Biochemist: The target is an ArsR/SmtB family transcription factor from Halolamina. The site combines a strand's backbone, nonpolar side chains and scattered charges. How does a 78-residue minibinder satisfy all three?

Target: MGRGQSEEKLLDTLGDGRARRILAEVAQRPASVKELTERLDFSRATIYRRIEELRGHGLVDERTFVADDGNHYSEYRSDFGGTVVSLEDEEYDVRVFQSDEGAPEPLERR

Starting binder: MSEKVKKMLKILEENPGRPTLAIFPLDGKIMFILQSKDGKTEEFTDNSEESEFVAKYVIRALKDNDKEAIKEFKEEIQ

A model of the two together, with the target as the first chain:
Amino acid sequence: MGRGQSEEKLLDTLGDGRARRILAEVAQRPASVKELTERLDFSRATIYRRIEELRGHGLVDERTFVADDGNHYSEYRSDFGGTVVSLEDEEYDVRVFQSDEGAPEPLERR
Amino acid sequence: MSEKVKKMLKILEENPGRPTLAIFPLDGKIMFILQSKDGKTEEFTDNSEESEFVAKYVIRALKDNDKEAIKEFKEEIQ
Repeated sequence: MGRGQSEEKLLDTLGDGRARRILAEVAQRPASVKELTERLDFSRATIYRRIEELRGHGLVDERTFVADDGNHYSEYRSDFGGTVVSLEDEEYDVRVFQSDEGAPEPLERR
Repeated sequence: MSEKVKKMLKILEENPGRPTLAIFPLDGKIMFILQSKDGKTEEFTDNSEESEFVAKYVIRALKDNDKEAIKEFKEEIQ
């Protein structure tokens, strides 16, 4: 049974600083690969690989549209609101939240 | 090694197997918040190679039920 394997791969991706920087950019506003290479100073190969990982976890979505010159290009966006990782009673608990859920405070302040 | 790294290590050492880690986007960056069972909190914004190093070991400590990752973390910062 592969339960927890997808969670481990999600955590591995979130442990990758380049993946996190790409995720943060597209969570703030949609971006093309060209825009990401310019803003993050990463190679296109690095961007594509991390986008594939992030899409595989459902953290990033692709939209394709036609520019005024008739060319097609893709933009990437994310509604990632956060993840909370805890070890309760000797079991891992990984929860992922979307941004429109008001990303609940994982740590209560009251 | 920065003070934030030392504080994160202290939380991991004092609360093995019990801390909660939150990772979320804020203001175009990723935020990390580590909270102990006792409510001690340390946070940092992910914006440097040092942050990547710390994030890697914190996440790994949580995945591995911590003892080996904490030992390696201490060796890397010394």

Structural biologist: It starts by pairing its first strand with the target's T83 and V85, while its second helix lies against the target's L11. All structures and effects here come from computation, not experiment. Each round is compared with the parent sequence, the best design so far.

Biochemist: Will the target be bound less tightly after T20->S in the binder's first strand?

Structural biologist: No, about equally tightly, by prediction. Serine lacks threonine's methyl but still rests against the target's S86, while the binder's L62 loses contact with the target's V85. We keep threonine.

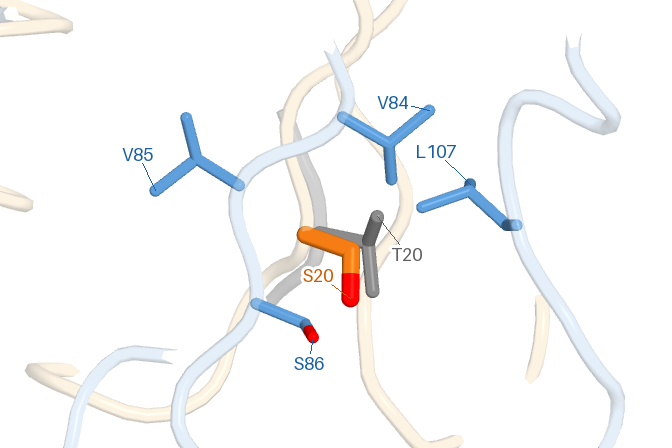
T20->S near the target's V84, V85, S86 and L107, with the old side chain gray, the new one orange and target residues blue. The close-ups each come from a single predicted structure, whose polar contacts are dashed; the discussion ignores those that don't recur across predictions.

Biochemist: Tighter or looser binding after A22->V, on the same strand?

Structural biologist: Neither, in the prediction. Alanine only grazes the target's T83 and V84, whereas valine packs against V84, P104 and L107. However, the binder's T20 and I23 lose packing on the target's S86 and T83, which may cancel the gain. Alanine stays.

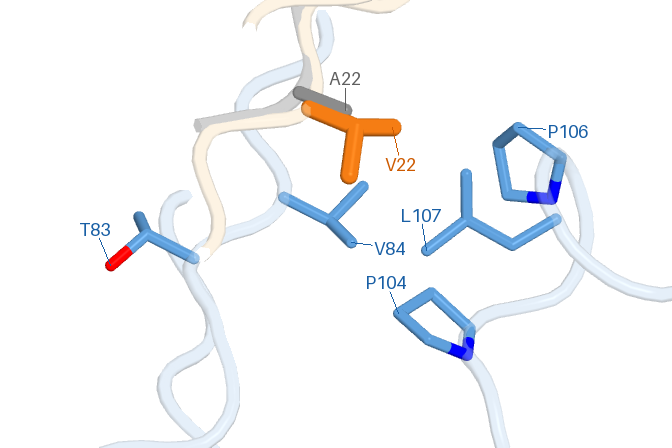
A22->V with the target's T83, V84, P104, P106 and L107.

Biochemist: Is F24->M, further along, tolerated without loss of affinity?

Structural biologist: Yes, with predicted affinity about unchanged. The ring skims the target's F80, G81 and G82; flexible methionine reaches P106 instead, and the binder's L62 slips off the target's V85. Another nonpolar side chain seems acceptable, but the parent stands.

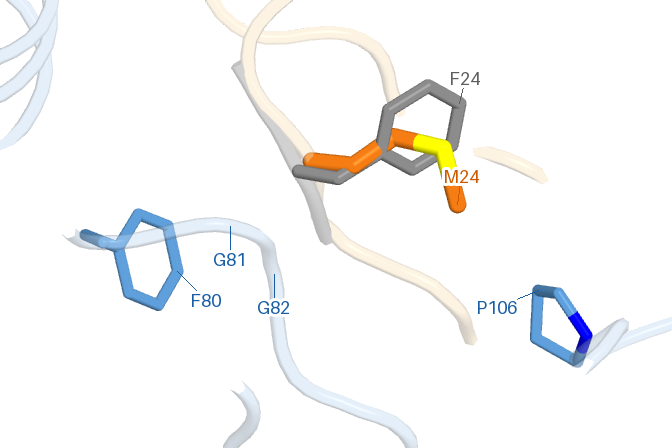
F24->M with the target's F80, G81, G82 and P106.

Biochemist: Does the loop mutation D27->E weaken binding?

Structural biologist: No, the computed binding is much the same. Either acid only brushes the target's Q28, so the extra methylene finds little to do. The binder's I59 picks up the target's L14 without evident benefit, and aspartate remains.

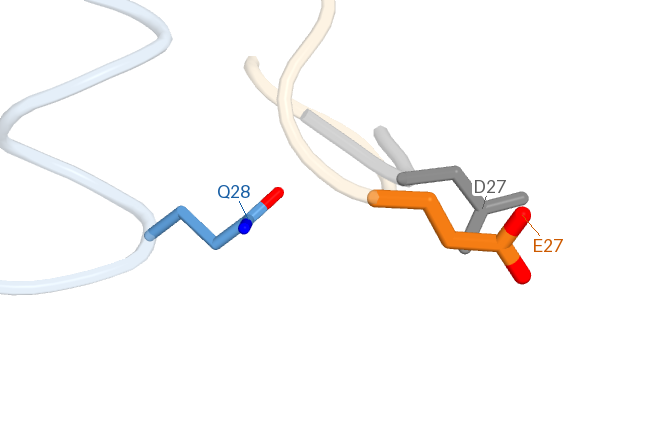
D27->E beside the target's Q28.

Biochemist: Tighter or looser with P19->Y, early in the first strand?

Structural biologist: Tighter, as modelled. Proline hardly touches the target's V85, S86 and L87, while tyrosine makes a backbone hydrogen bond with L87. Proline has no amide hydrogen to donate, so replacing it plausibly lets the strand pairing extend. Y19 enters the parent sequence.

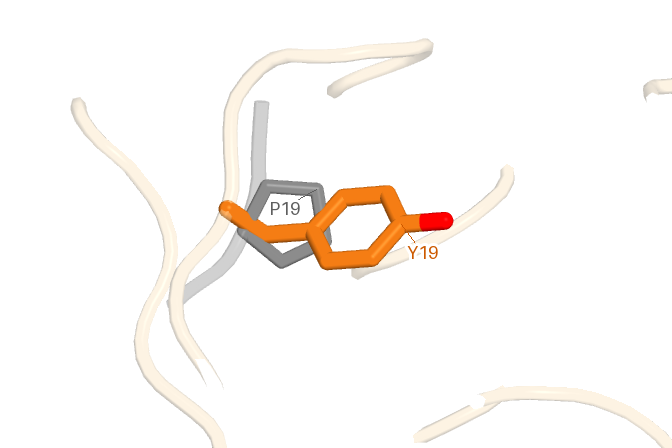
P19->Y, with no target residue close enough to be drawn.

Biochemist: Is M8->Y, in the first helix, tolerated?

Structural biologist: No, predicted affinity falls. Neither residue has a steady contact with the target, so the interface doesn't explain it. The ring may fit the binder's own fold poorly. Methionine stays.

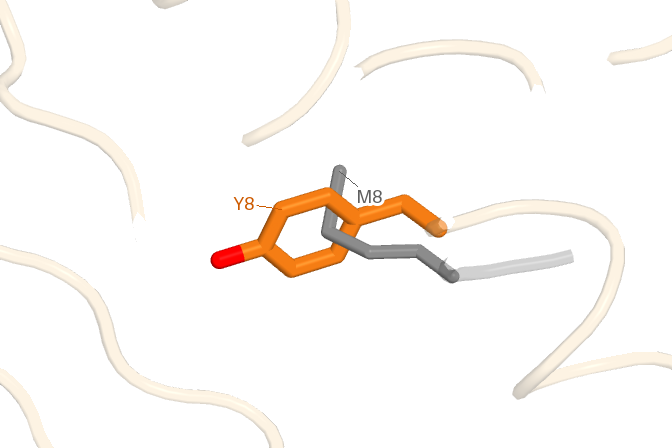
M8->Y, with no target residue near enough to appear.

Biochemist: Will the hold on the target loosen after K63->R in the second helix?

Structural biologist: No, it is expected to stay about level. Lysine lies against the target's E8 and L11 and forms a salt bridge with D12. Arginine does all that and adds packing on D12. Either long, positive side chain appears to suit this acidic patch, and lysine is retained.

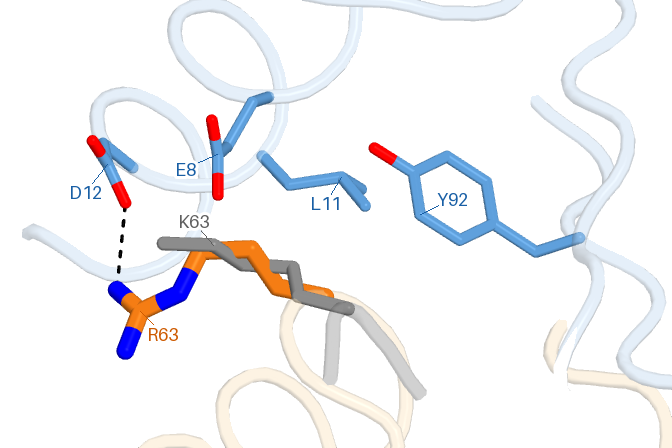
K63->R with the target's E8, L11, D12 and Y92.

Biochemist: Which way does binding go with F32->Y, in the second strand?

Structural biologist: Looser, the prediction says. Phenylalanine packs against the target's R20; tyrosine keeps that contact and adds a hydrogen bond to it. Perhaps the bond doesn't repay the cost of taking the hydroxyl out of water. We keep phenylalanine.

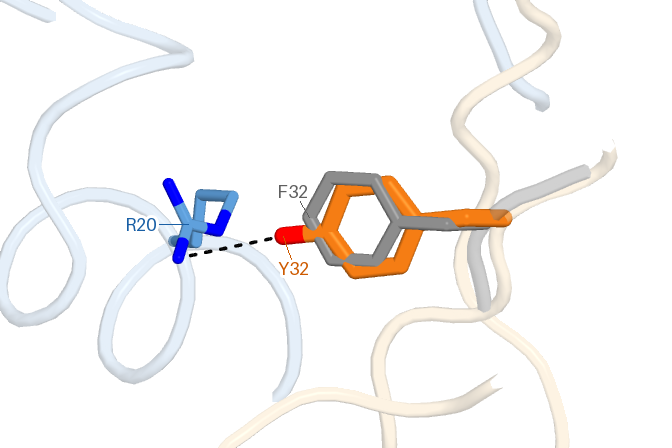
F32->Y beside the target's R20.

Biochemist: Can the first strand take Y19->I without losing affinity?

Structural biologist: Yes, modelled affinity hardly moves. Isoleucine preserves the backbone hydrogen bond with the target's L87, suggesting that the backbone matters more here than the ring. The binder's G17 also bonds to the target's D89 backbone, and its L62 meets L87, with no net gain. Tyrosine stays.

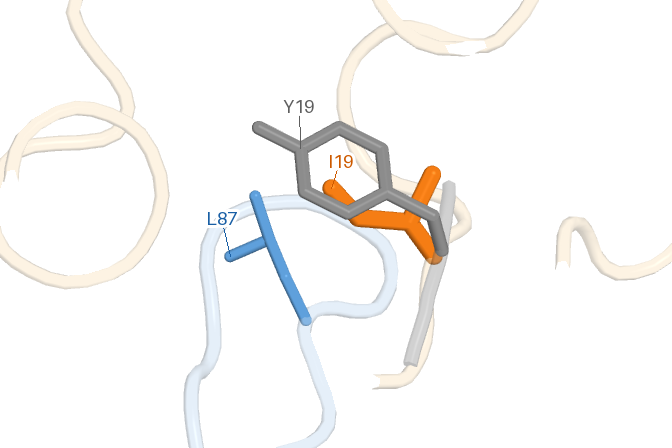
Y19->I beside the target's L87.

Biochemist: Is the target held less tightly after S51->R in the second helix?

Structural biologist: Yes, far less tightly, by prediction. Serine just touches the target's R20, and arginine finds no steady partner. A bulky positive group near R20 could be unwelcome, though so slight a lost contact hardly explains the drop. Serine remains.

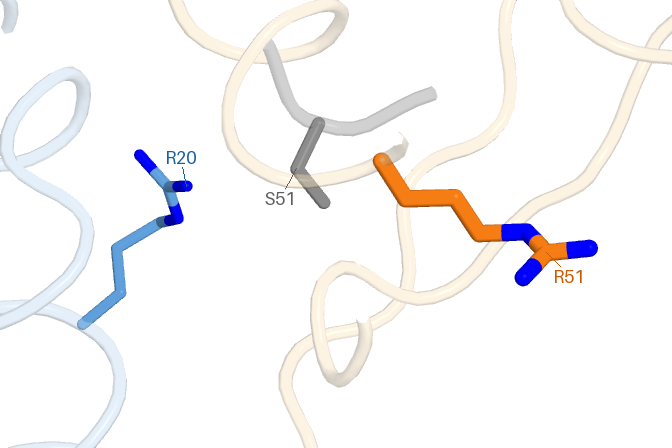
S51->R near the target's R20.

Biochemist: Tighter or looser after T20->S, now with Y19 next door?

Structural biologist: Tighter, as computed. In this parent, threonine hydrogen-bonds to the target's S86. Serine simply packs there, while the binder's G17 gains backbone hydrogen bonds with the target's E88 and D89. The smaller residue may help the extended pairing settle, which would explain why it made no difference beside proline. S20 is carried forward.

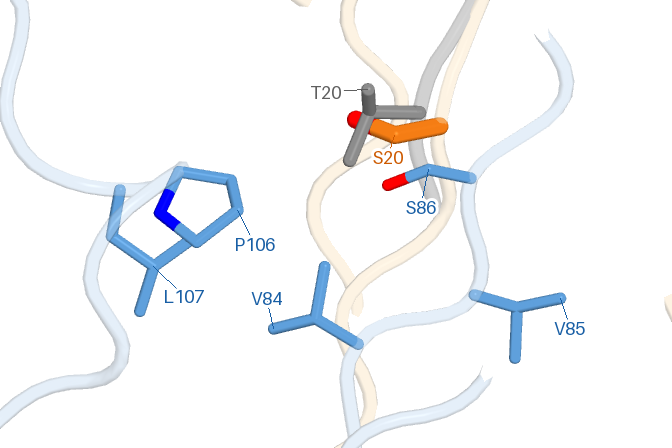
T20->S with the target's V84, V85, S86, P106 and L107.

Biochemist: Does affinity survive K37->R, in a binder loop?

Structural biologist: Not fully; a loss is predicted. Lysine both packs on the target's E88 and forms a salt bridge with it. Arginine keeps only the bridge, and the binder's G17 loses its backbone bond to E88. The broader head group may disturb that arrangement, so lysine stays.

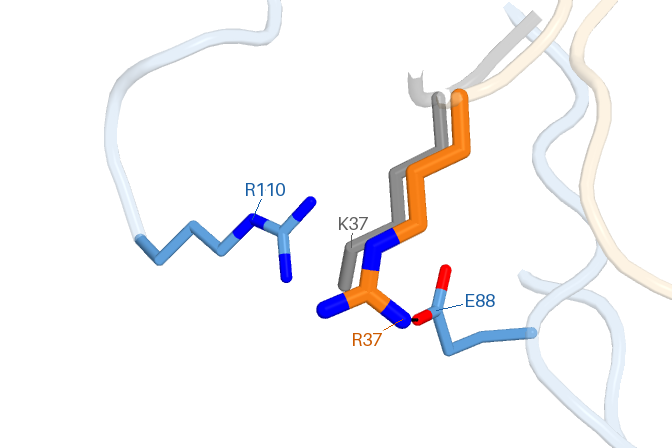
K37->R with the target's E88 and R110.

Biochemist: Will A22->V weaken binding in the current parent?

Structural biologist: Yes, the modelled binding is weaker. Valine again replaces alanine's glancing contacts with packing, here on the target's V84 and P104. Those contacts don't explain the loss, though a branched side chain might be harder to fit beside the extended pairing. Having gained nothing in either background, valine is left out.

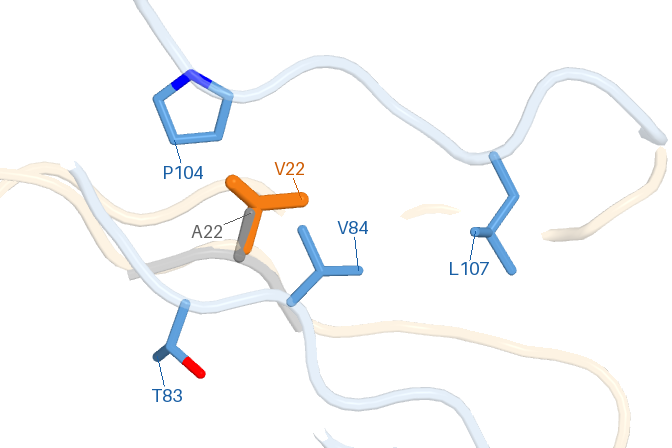
A22->V with the target's T83, V84, P104 and L107.

Biochemist: Tighter or looser after K63->A?

Structural biologist: Looser, by prediction. Alanine gives up the salt bridge with the target's D12 and the packing on E8, and scarcely reaches L11. Since arginine was tolerated, I infer that length and positive charge are useful, though this mutation removes both at once. Lysine is kept.

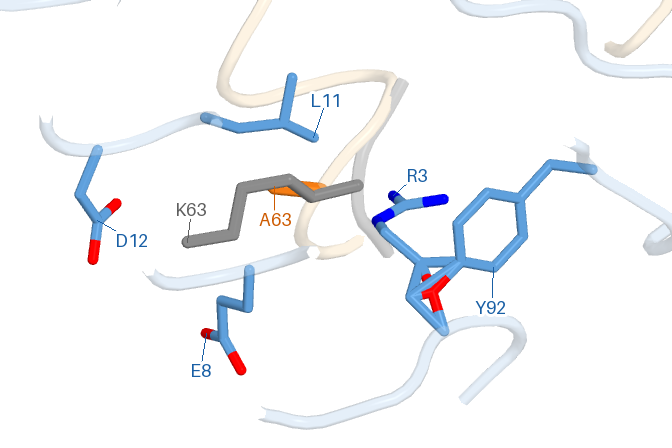
K63->A with the target's R3, E8, L11, D12 and Y92.

Biochemist: Is F24->H tolerated in the first strand?

Structural biologist: No, computed affinity drops. Histidine trades the light contacts with the target's F80, G81 and G82 for packing on P104, and the binder's G17 loses its backbone bond to the target's E88. Given the methionine result, this position may prefer nonpolar side chains. Phenylalanine remains.

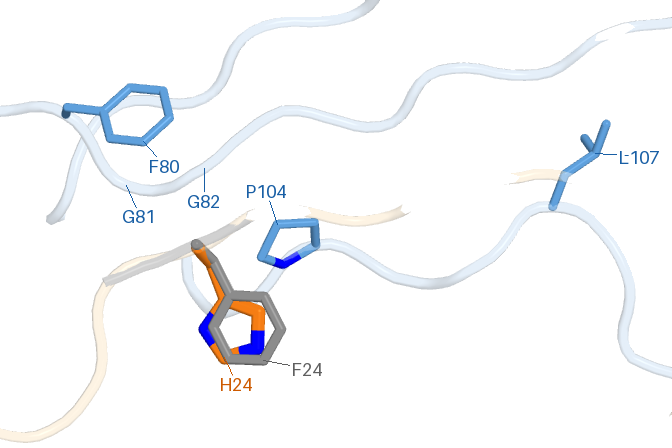
F24->H with the target's F80, G81, G82, P104 and L107.

Biochemist: Will the target be bound less tightly after L62->F in the second helix?

Structural biologist: No, more tightly, according to the prediction. Leucine packs only on the target's V85, whereas phenylalanine spans V85, S86, L87 and Y92. The larger ring probably covers a mostly nonpolar patch that leucine left partly open. The binder's N65 also comes to rest on the target's E90. F62 joins the parent sequence.

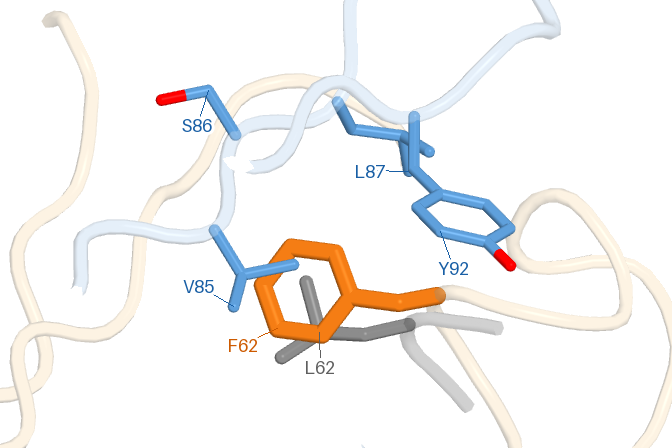
L62->F with the target's V85, S86, L87 and Y92.

Biochemist: Tighter or looser with S51->G, in that same helix?

Structural biologist: Much looser, as modelled. The faint contact with the target's R20 disappears, and the binder's A55 and N65 lose packing on the target's G15 and E90. Both a larger and a smaller residue fare badly, so serine may help hold the helix in position. It stays.

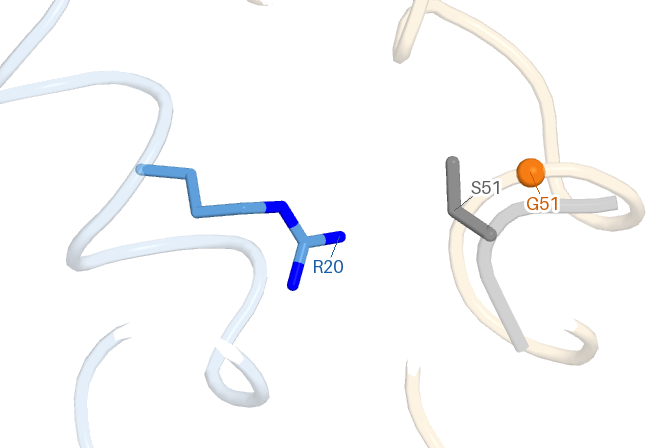
S51->G near the target's R20.

Biochemist: Can the loop after that helix accept N65->G without losing affinity?

Structural biologist: No, the predicted loss is large. Asparagine hydrogen-bonds to the backbone of the target's E90 and E91 and packs against E90. Glycine makes no lasting contact, and the binder's I23 also comes away from the target's L14. The amide probably anchors this end of the interface, and we keep it.

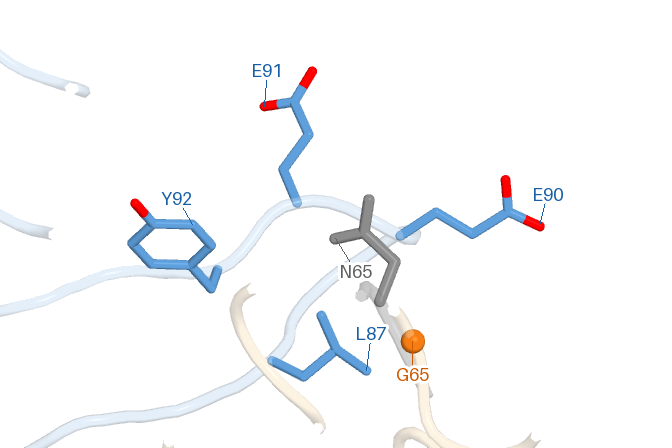
N65->G with the target's L87, E90, E91 and Y92.

Biochemist: Does D27->E loosen binding in this background?

Structural biologist: No, predicted binding is about equal. As before, both acids only graze the target's Q28, so length seems unimportant at this edge. The parent is unchanged.

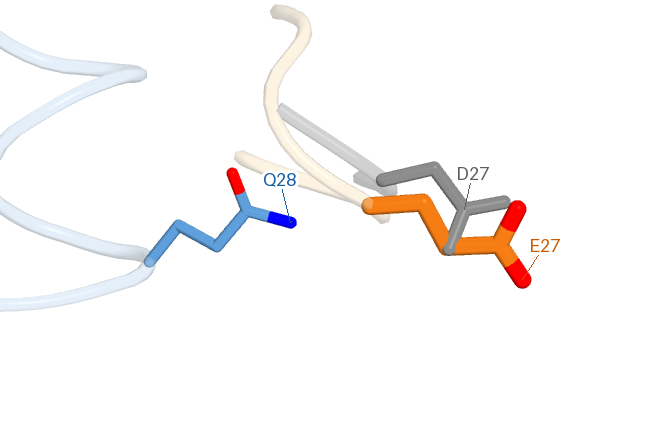
D27->E next to the target's Q28.

Biochemist: Which design comes out best overall?

Structural biologist: The one carrying P19->Y, T20->S and L62->F. It is predicted to bind far better than the start, and its interface is modelled with confidence.

Final binder: MSEKVKKMLKILEENPGRYSLAIFPLDGKIMFILQSKDGKTEEFTDNSEESEFVAKYVIRAFKDNDKEAIKEFKEEIQ

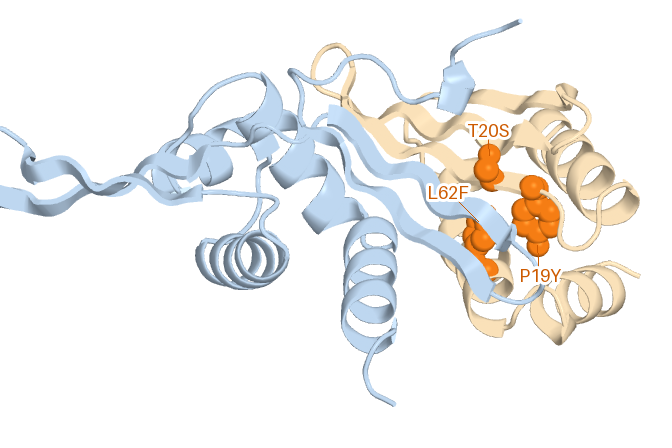
The whole final complex, with the target pale blue, the binder pale orange and side chains that differ from the start as orange spheres.

Biochemist: So what does this target want from a binder?

Structural biologist: The predictions favor a strand whose residues 19, 21 and 23 pair with the backbone of the target's L87, V85 and T83. Binder position 19 does well with tyrosine or isoleucine, and once Y19 is present, serine is preferred at 20 and alanine at 22. Position 24 seems to suit a nonpolar residue.

They also favor an aromatic ring at binder position 62 over the target's V85, L87 and Y92, a long positive side chain at 63 for the target's D12, and asparagine at 65 for the backbone of E90 and E91. The binder's I30, F32 and D46 surround the target's R20 with packing and a salt bridge, though of these only F32 is varied here.

The predictions argue most strongly against glycine or arginine at binder position 51 and glycine at 65. They also disfavor proline at 19, tyrosine at 8 or 32, histidine at 24, arginine at 37 and alanine at 63. An added contact or a conserved charge is not enough by itself, and the same mutation can fare differently once its neighbor changes.